# Nanobody mutants against bacterial arsenate reductase

The target is bacterial arsenate reductase: MKATIWHNPKCGTSRKTLAILEETPGVEVEVVEYLKTPPSAEKLAQLYKDAGITPQAGLRTRGTDAIERGLPEASDADVLAAMSAEPILIERPLVETDKGVRLCRPQEKVAEIL

The starting nanobody, numbered sequentially rather than by an antibody scheme: EVQLVESGGGLVQPGGSLRLSCAASGFLIHIFAMSWVRQAPGKGLEWIGRIQVGEPIKYNPSLESLVTISRDNSKNTLYLQMNSLRAEDTATYYCARDDYDDSDGGYYMAYWGQGTTVTVSS

Computed backbone of the complex, before any changes:
């Protein structure tokens, strides 16, 4: 099973999620450091659709200016474009497997797609 | 469904050692934080320690010199190694799965085993 994680090494939840994937037998882990390699707005839209959440639910509000910029009230397209342009706005970690996508906060949510 | 089954308890002499096992089913043991807890006869629950991937194993400081927690992911099993046992270590020992509570930002012991009894007696 292939798992892709959009990872921030400075985030404890992201590190714990990665550790769970690495300790799961039969999982081949692809790590994307999304702050260095920002996902496109199109990729983010697919990830949130497959996770069953809105782009607004994927906003990192703590430690960013997302609320001050009105992003929680903005359109899906505006939020996705902002996230792709400023990837610090993306809540982490997102994980994709052939069983679906989850925003793994807390990290134990990854169990739902393994 | 989530199940936890403890084993390995029994009668042991003071100064002896035991290894307890906790077989998990219905979930992968490495995904969740797992705790050992004990209850001596007529006493309250005493937390022993917690193992969680990505964190150092945490122990109750009063027990840290007596116990070692480990797990074997291939057997989906949690272990408690106990050494230099004393009469006061007589208790029923439980394993628990610690679930995260989003509302409090903390962990709570949501699922428990039936326990295994350790008696330390000469």
């Amino acid at each position: 099973m292939k798992a892709t994680i959009w990872h921030n090494p400075k985030c404890g939840t992201s590190r714990k999620t990665l550790a769970i994937l690495e300790e799961t037998p039969g999982v081949e882990v692809e790590v994307v450091e999304y702050l260095k390699t920002p996902p496109s707005a199109e990729k983010l839209a697919q990830l949130y659709k497959d996770a069953g959440i809105t782009p607004q639910a994927g906003l990192r509000t703590r430690g960013t200016d997302a609320i001050e910029r009105g992003l929680p009230e903005a359109s899906d397209a505006d939020v996705l474009a902002a996230m792709s342009a400023e990837p610090i706005l993306i809540e982490r970690p997102l994980v994709e497997t052939d069983k679906g996508v989850r925003l793994c906060r807390p990290q134990e949510k990854v169990a739902e797609i393994l | 469904e989530v199940q936890l089954v403890e084993s390995g308890g029994g009668l042991v002499q003071p100064g002896g050692s035991l290894r307890l096992s906790c077989a998990a089913s219905g979930f992968l043991i490495h995904i969740f934080a797992m705790s050992w807890v004990r209850q001596a006869p007529g006493k309250g629950l005493e937390w022993i320690g917690r193992i969680q991937v990505g964190e150092p194993i945490k122990y109750n400081p009063s027990l840290e010199s007596l116990v070692t927690i480990s797990r074997d992911n291939s057997k989906n099993t949690l272990y408690l190694q106990m050494n230099s046992l004393r009469a006061e270590d007589t208790a029923t020992y439980y394993c628990a799965r610690d679930d995260y509570d989003d509302s409090d930002g903390g962990y709570y012991m949501a699922y428990w085993g039936q326990g295994t009894t350790v008696t330390v007696s000469s």

Every structure and binding outcome here is a prediction, with no experimental measurement behind it.

## Across the three CDR loops

Is the F32M/E55R mutant a weaker or stronger partner for the target than the starting design, our first incumbent?

Far weaker, the prediction says. Binder F32 in CDR1 originally rests against target E108, and binder E55 in CDR2 forms a salt bridge with target K16. The mutant has no reliable modelled placement. An arginine facing a lysine could cause repulsion, but the two mutations' effects cannot be separated.

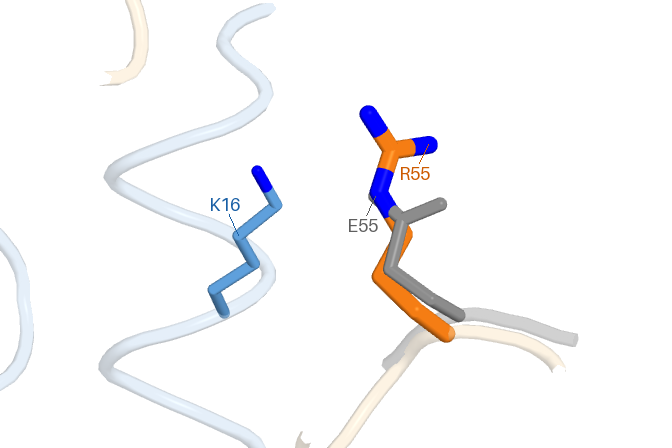
E55R beside target K16, with the old side chain gray, the new one orange and the target residue blue. These views use one predicted model apiece and draw its polar contacts as dashes; the text follows the consensus of the predictions, so the two can differ.

Is D102E a gain-of-affinity mutation?

Yes, predicted affinity improves greatly, and this mutant becomes the incumbent. Binder D102 in CDR3 only grazes target P106, and the longer glutamate has no consistent contact at this stage. Binder Y107, however, now packs against target E108, so the benefit may be indirect.

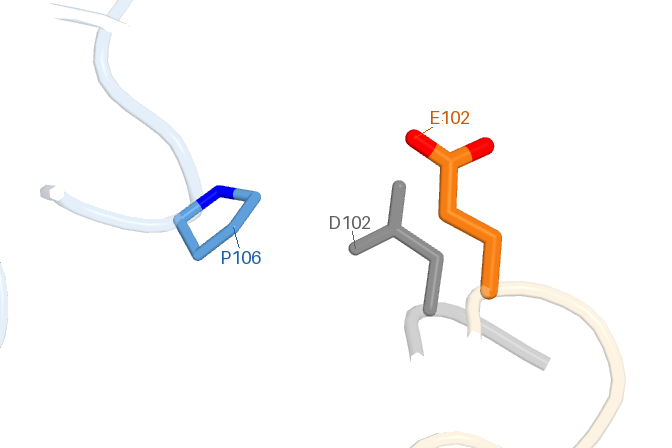
D102E with target P106.

Does Q52H/Y107I raise, lower or preserve binding?

It lowers predicted binding sharply, leaving no dependable pose. In the incumbent, CDR2's Q52 merely brushes target K16, Q107 and E108, while CDR3's Y107 packs against E108 and hydrogen bonds to it. Isoleucine cannot supply that bond, a plausible cost, although the histidine may also contribute.

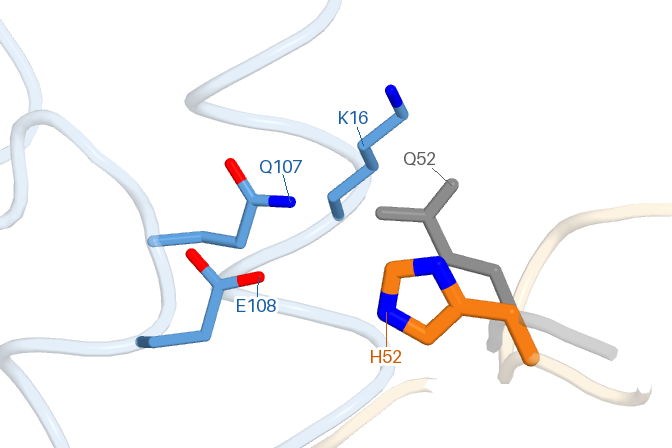
Q52H with target K16, Q107 and E108.

## Along the target helix bearing K16 and I20

Is the E55W mutant a better binder than the incumbent?

No, it is predicted to be a much poorer one. Tryptophan removes the charge that pairs binder E55 with target K16 and adds a bulky ring. Either could matter, but the modelled complex is too uncertain to show new contacts.

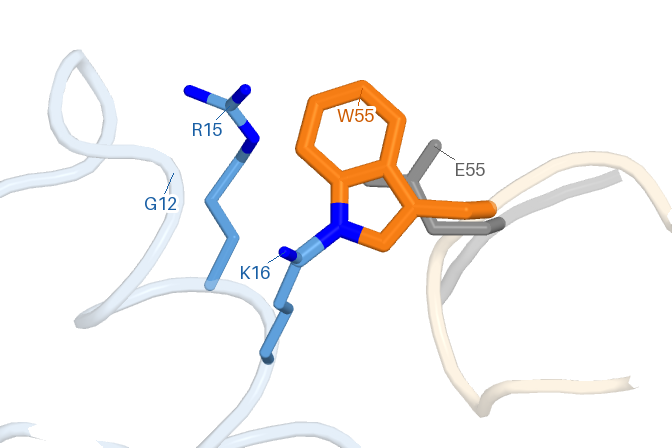
E55W with target G12, R15 and K16.

Would I31F be a gain or a loss for binding?

A large computed loss. Binder I31 in CDR1 nestles against target I20, E108 and A111, spanning two helices. With phenylalanine, no convincing pose emerges, which suggests that a space suited to a branched aliphatic side chain cannot take an aromatic ring.

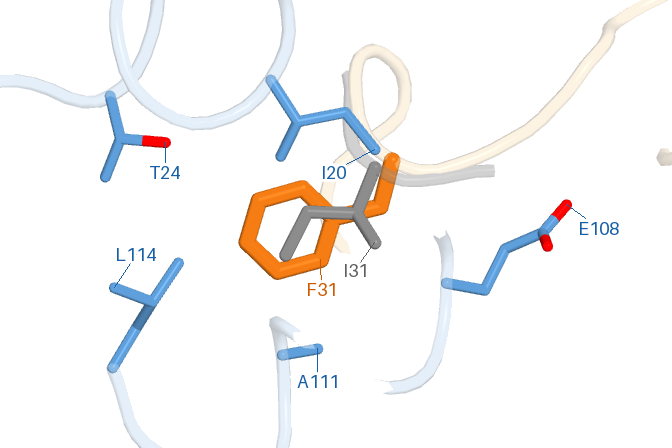
I31F with target I20, T24, E108, A111 and L114.

Does H30L leave the target bound more firmly?

No, far less firmly in the model. Binder H30 in CDR1 lies against target I20, E23 and T24, hydrogen bonding to T24 and the backbone of I20. Leucine retains only the packing against I20. This end of the helix seems to need a polar partner as well as a snug fit.

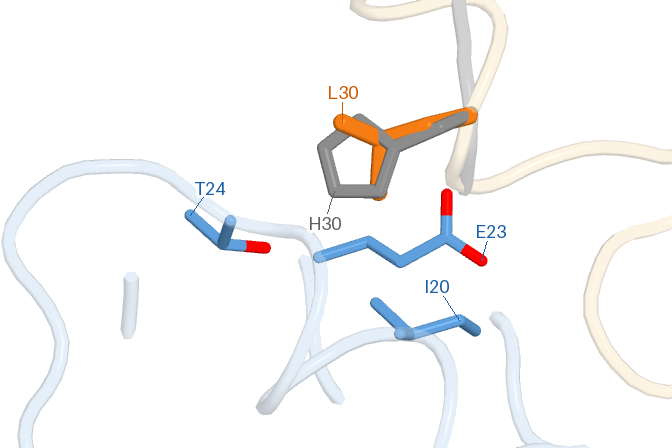
H30L with target I20, E23 and T24.

## The edges of CDR3 and CDR2

Is the D104T mutant a weaker or stronger partner?

Stronger, it appears from the prediction, and D104T joins D102E in the incumbent. Neither aspartate nor threonine at this CDR3 position touches the target consistently. The mutation removes a negative charge, but the contacts do not explain the gain.

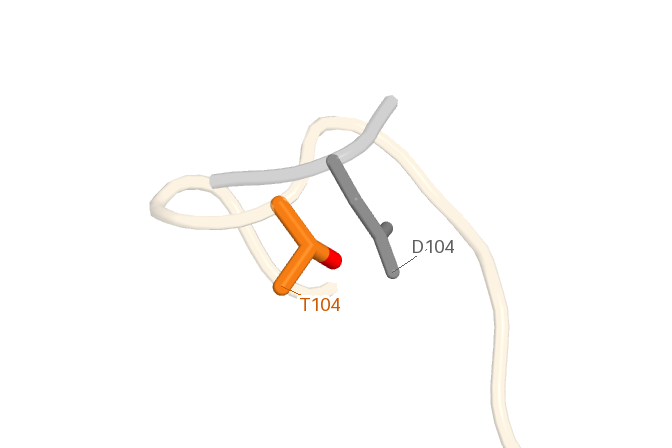
D104T, with no target residue near enough to draw.

Is Q52Y/Y107H a gain-of-affinity pair?

No, it reduces predicted affinity. Where glutamine made only glancing contact, binder Y52 packs against target K16 and Q107 and hydrogen bonds to Q107 and E108. Yet binder H107 hardly reaches E108, giving up the tyrosine's bond and packing, and binder V53 loses target E23. The new contacts apparently fail to repay those losses.

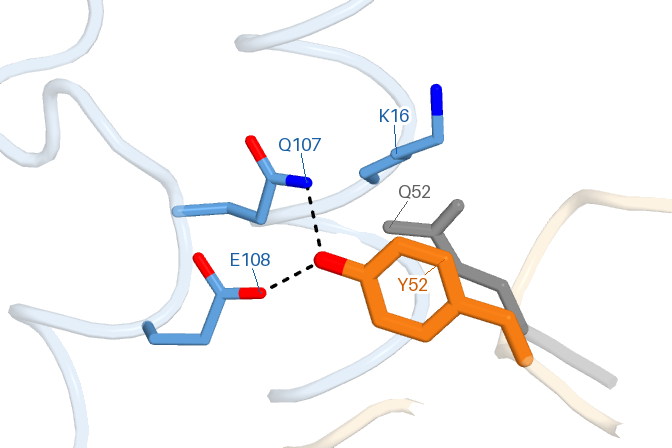
Q52Y with target K16, Q107 and E108.

Does G54L raise, lower or preserve binding?

It raises computed binding, and the incumbent takes on G54L. Glycine at this CDR2 position has no lasting contact, whereas leucine lies across target R15, K16 and A19. Binder F32 also gains target A111, and binder V53 trades target E23 for K16. Leucine probably helps by covering the alanine and the hydrocarbon stems of the two basic residues.

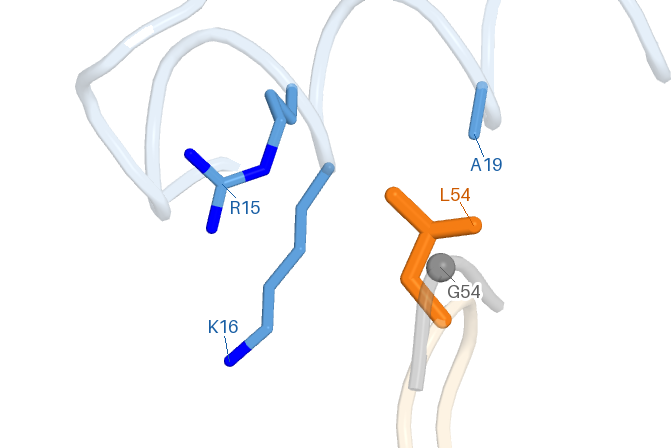
G54L with target R15, K16 and A19.

Does the E55Y mutant bind better than the incumbent?

No, it is expected to be a poorer binder. Tyrosine still packs against target K16, but a hydrogen bond replaces the salt bridge. Binder F32, V53 and L54 also lose their contacts with target A111, K16 and A19, respectively. Together with E55W and the pair containing E55R, this suggests a preference for negative charge here.

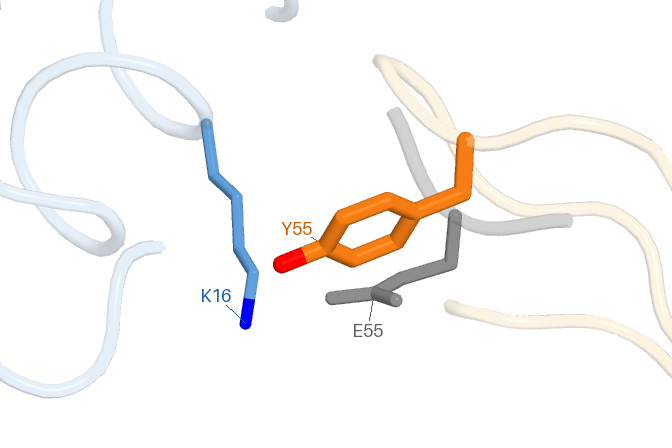
E55Y with target K16.

## Around target P106, E108 and A111

Would I31Y/Q52L be a gain or a loss?

A heavy loss in predicted binding, with no trustworthy pose. The pair replaces binder I31, which fits against target I20, E108 and A111, and the lightly engaged binder Q52. The result echoes I31F and is consistent with crowding by a ring, though Q52L may share the blame.

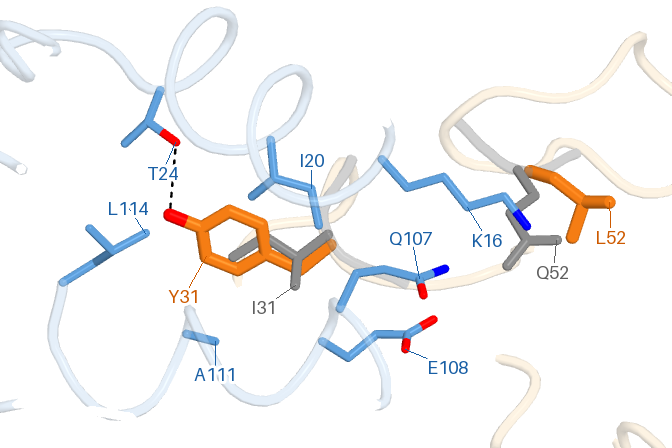
I31Y/Q52L with target K16, I20, T24, Q107, E108, A111 and L114.

Does the F32L mutant hold the target more firmly than the incumbent does?

No, much less firmly, as modelled. Binder F32 reaches both target E108 and A111, while leucine reaches only E108. Hydrophobicity alone seems insufficient, and the broad, flat ring probably covers this surface better. The earlier pair containing F32M fits that reading too.

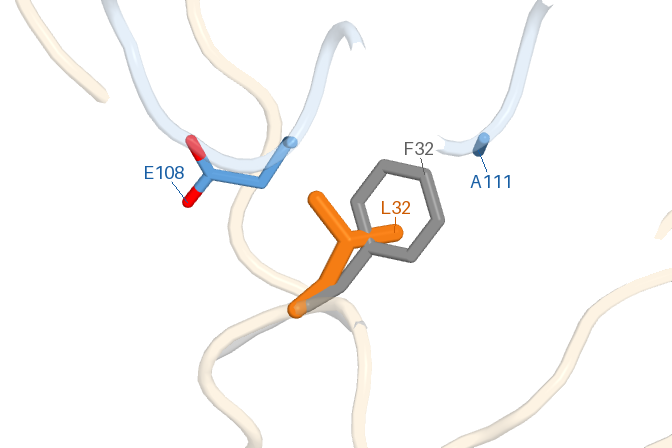
F32L with target E108 and A111.

Does Y100I make a weaker or stronger partner?

Weaker, by the prediction. Isoleucine at this CDR3 position still meets target P106, as tyrosine does, but binder Y107 loses both its hydrogen bond and its packing with target E108. The Y100 ring may therefore help hold the loop in shape.

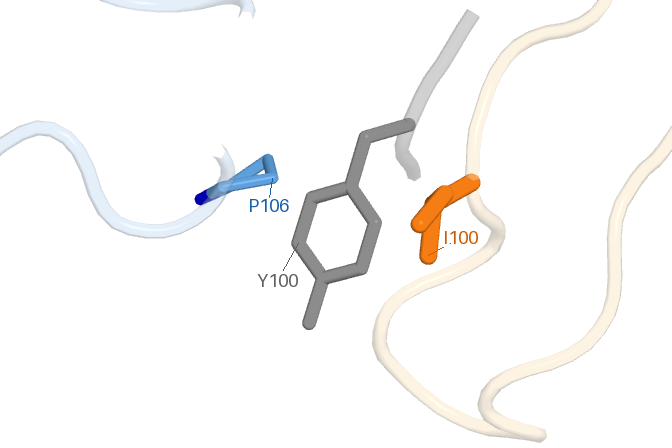
Y100I with target P106.

Is Q52R a gain-of-affinity mutation?

No, computed affinity falls. Arginine turns a faint contact into a salt bridge with target E108, and binder V53 and Y107 pick up target Q107 and P106, respectively. However, binder I31 loses its packing against E108, and framework R71 loses its salt bridge with target E23. As with Q52Y/Y107H, a larger residue here may win contacts at the expense of others.

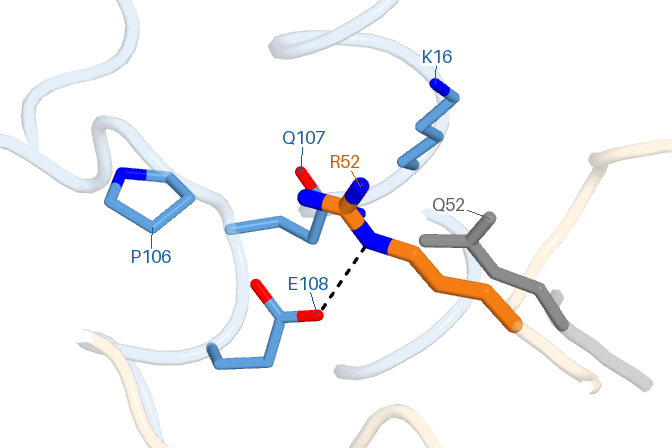
Q52R with target K16, P106, Q107 and E108.

## The CDR2 tip and the bases of CDR1 and CDR3

Does V53Y raise, lower or preserve binding?

It lowers modelled binding greatly. Binder V53 sits against target K16, A19 and I20. Tyrosine keeps A19 and adds packing and a hydrogen bond with target E23, but it leaves K16 and I20, while binder L54 loses target R15. The ring is probably too large to sit where valine does.

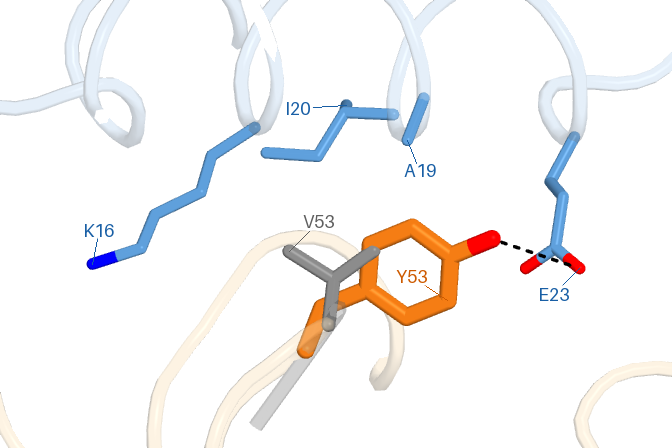
V53Y with target K16, A19, I20 and E23.

Is the A33G/D98L mutant a better binder than the incumbent?

Yes, it is predicted to be better, and both mutations are kept. Binder position 33 in CDR1 only skims target E108 before and after, and position 98 in CDR3 has no stable target contact in either form. Framework R71 and N73 even lose their salt bridge and hydrogen bond to target E23. The contacts leave the gain unexplained, and neither mutation can be credited alone.

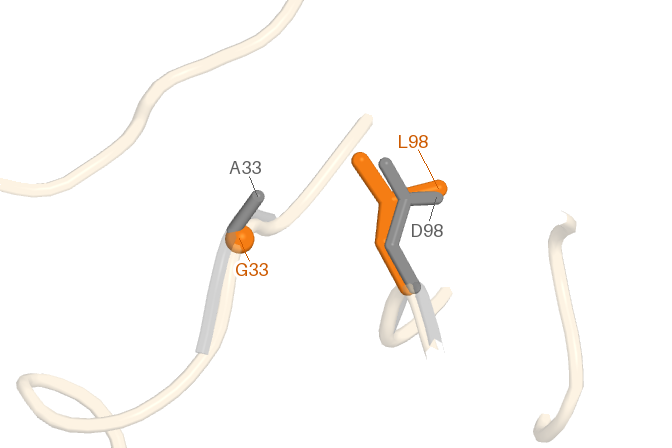
A33G/D98L, with no target residue near enough to draw.

## The whole interface

The highest-ranked design carries A33G/G54L/D98L/D102E/D104T and is predicted to bind far better than the start. Its sequence is: EVQLVESGGGLVQPGGSLRLSCAASGFLIHIFGMSWVRQAPGKGLEWIGRIQVLEPIKYNPSLESLVTISRDNSKNTLYLQMNSLRAEDTATYYCARLDYDESTGGYYMAYWGQGTTVTVSS

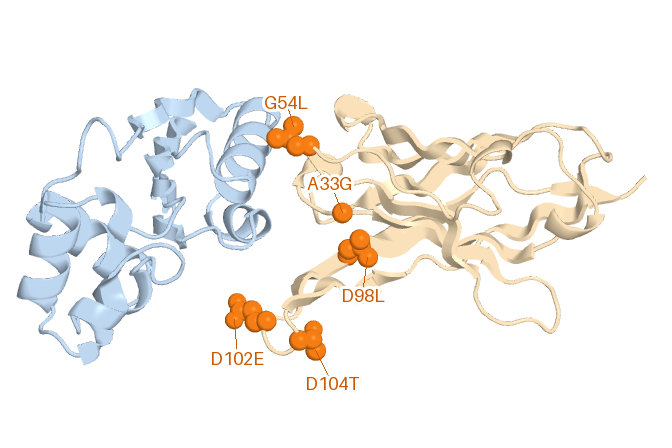
The final complex, with the target pale blue, the binder pale orange and side chains that differ from the start as orange spheres.

In this confidently modelled complex, CDR1 spans two target helices. The predictions favor a hydrogen-bonding histidine at binder position 30 for target I20 and T24, a branched aliphatic residue at 31 against I20, E108 and A111, and phenylalanine at 32 over E108 and A111.

In CDR2, they favor a compact valine at 53 against target K16 and I20, leucine at 54 across R15, K16 and A19, and glutamate at 55 to pair with K16. In CDR3, they favor tyrosines at 100 and 107, meeting target P106 and E108, and glutamate at 102, which forms a salt bridge with target K109 in the final model. Binder T104 and the G33/L98 pair are also preferred, despite making little or no contact.

The predictions argue against aromatic rings at binder positions 31 and 53, aliphatic replacements for the rings at 30, 32 and 100, and loss of the negative charge at 55. They also favor leaving Q52 alone, since new contacts there come with the loss of established ones.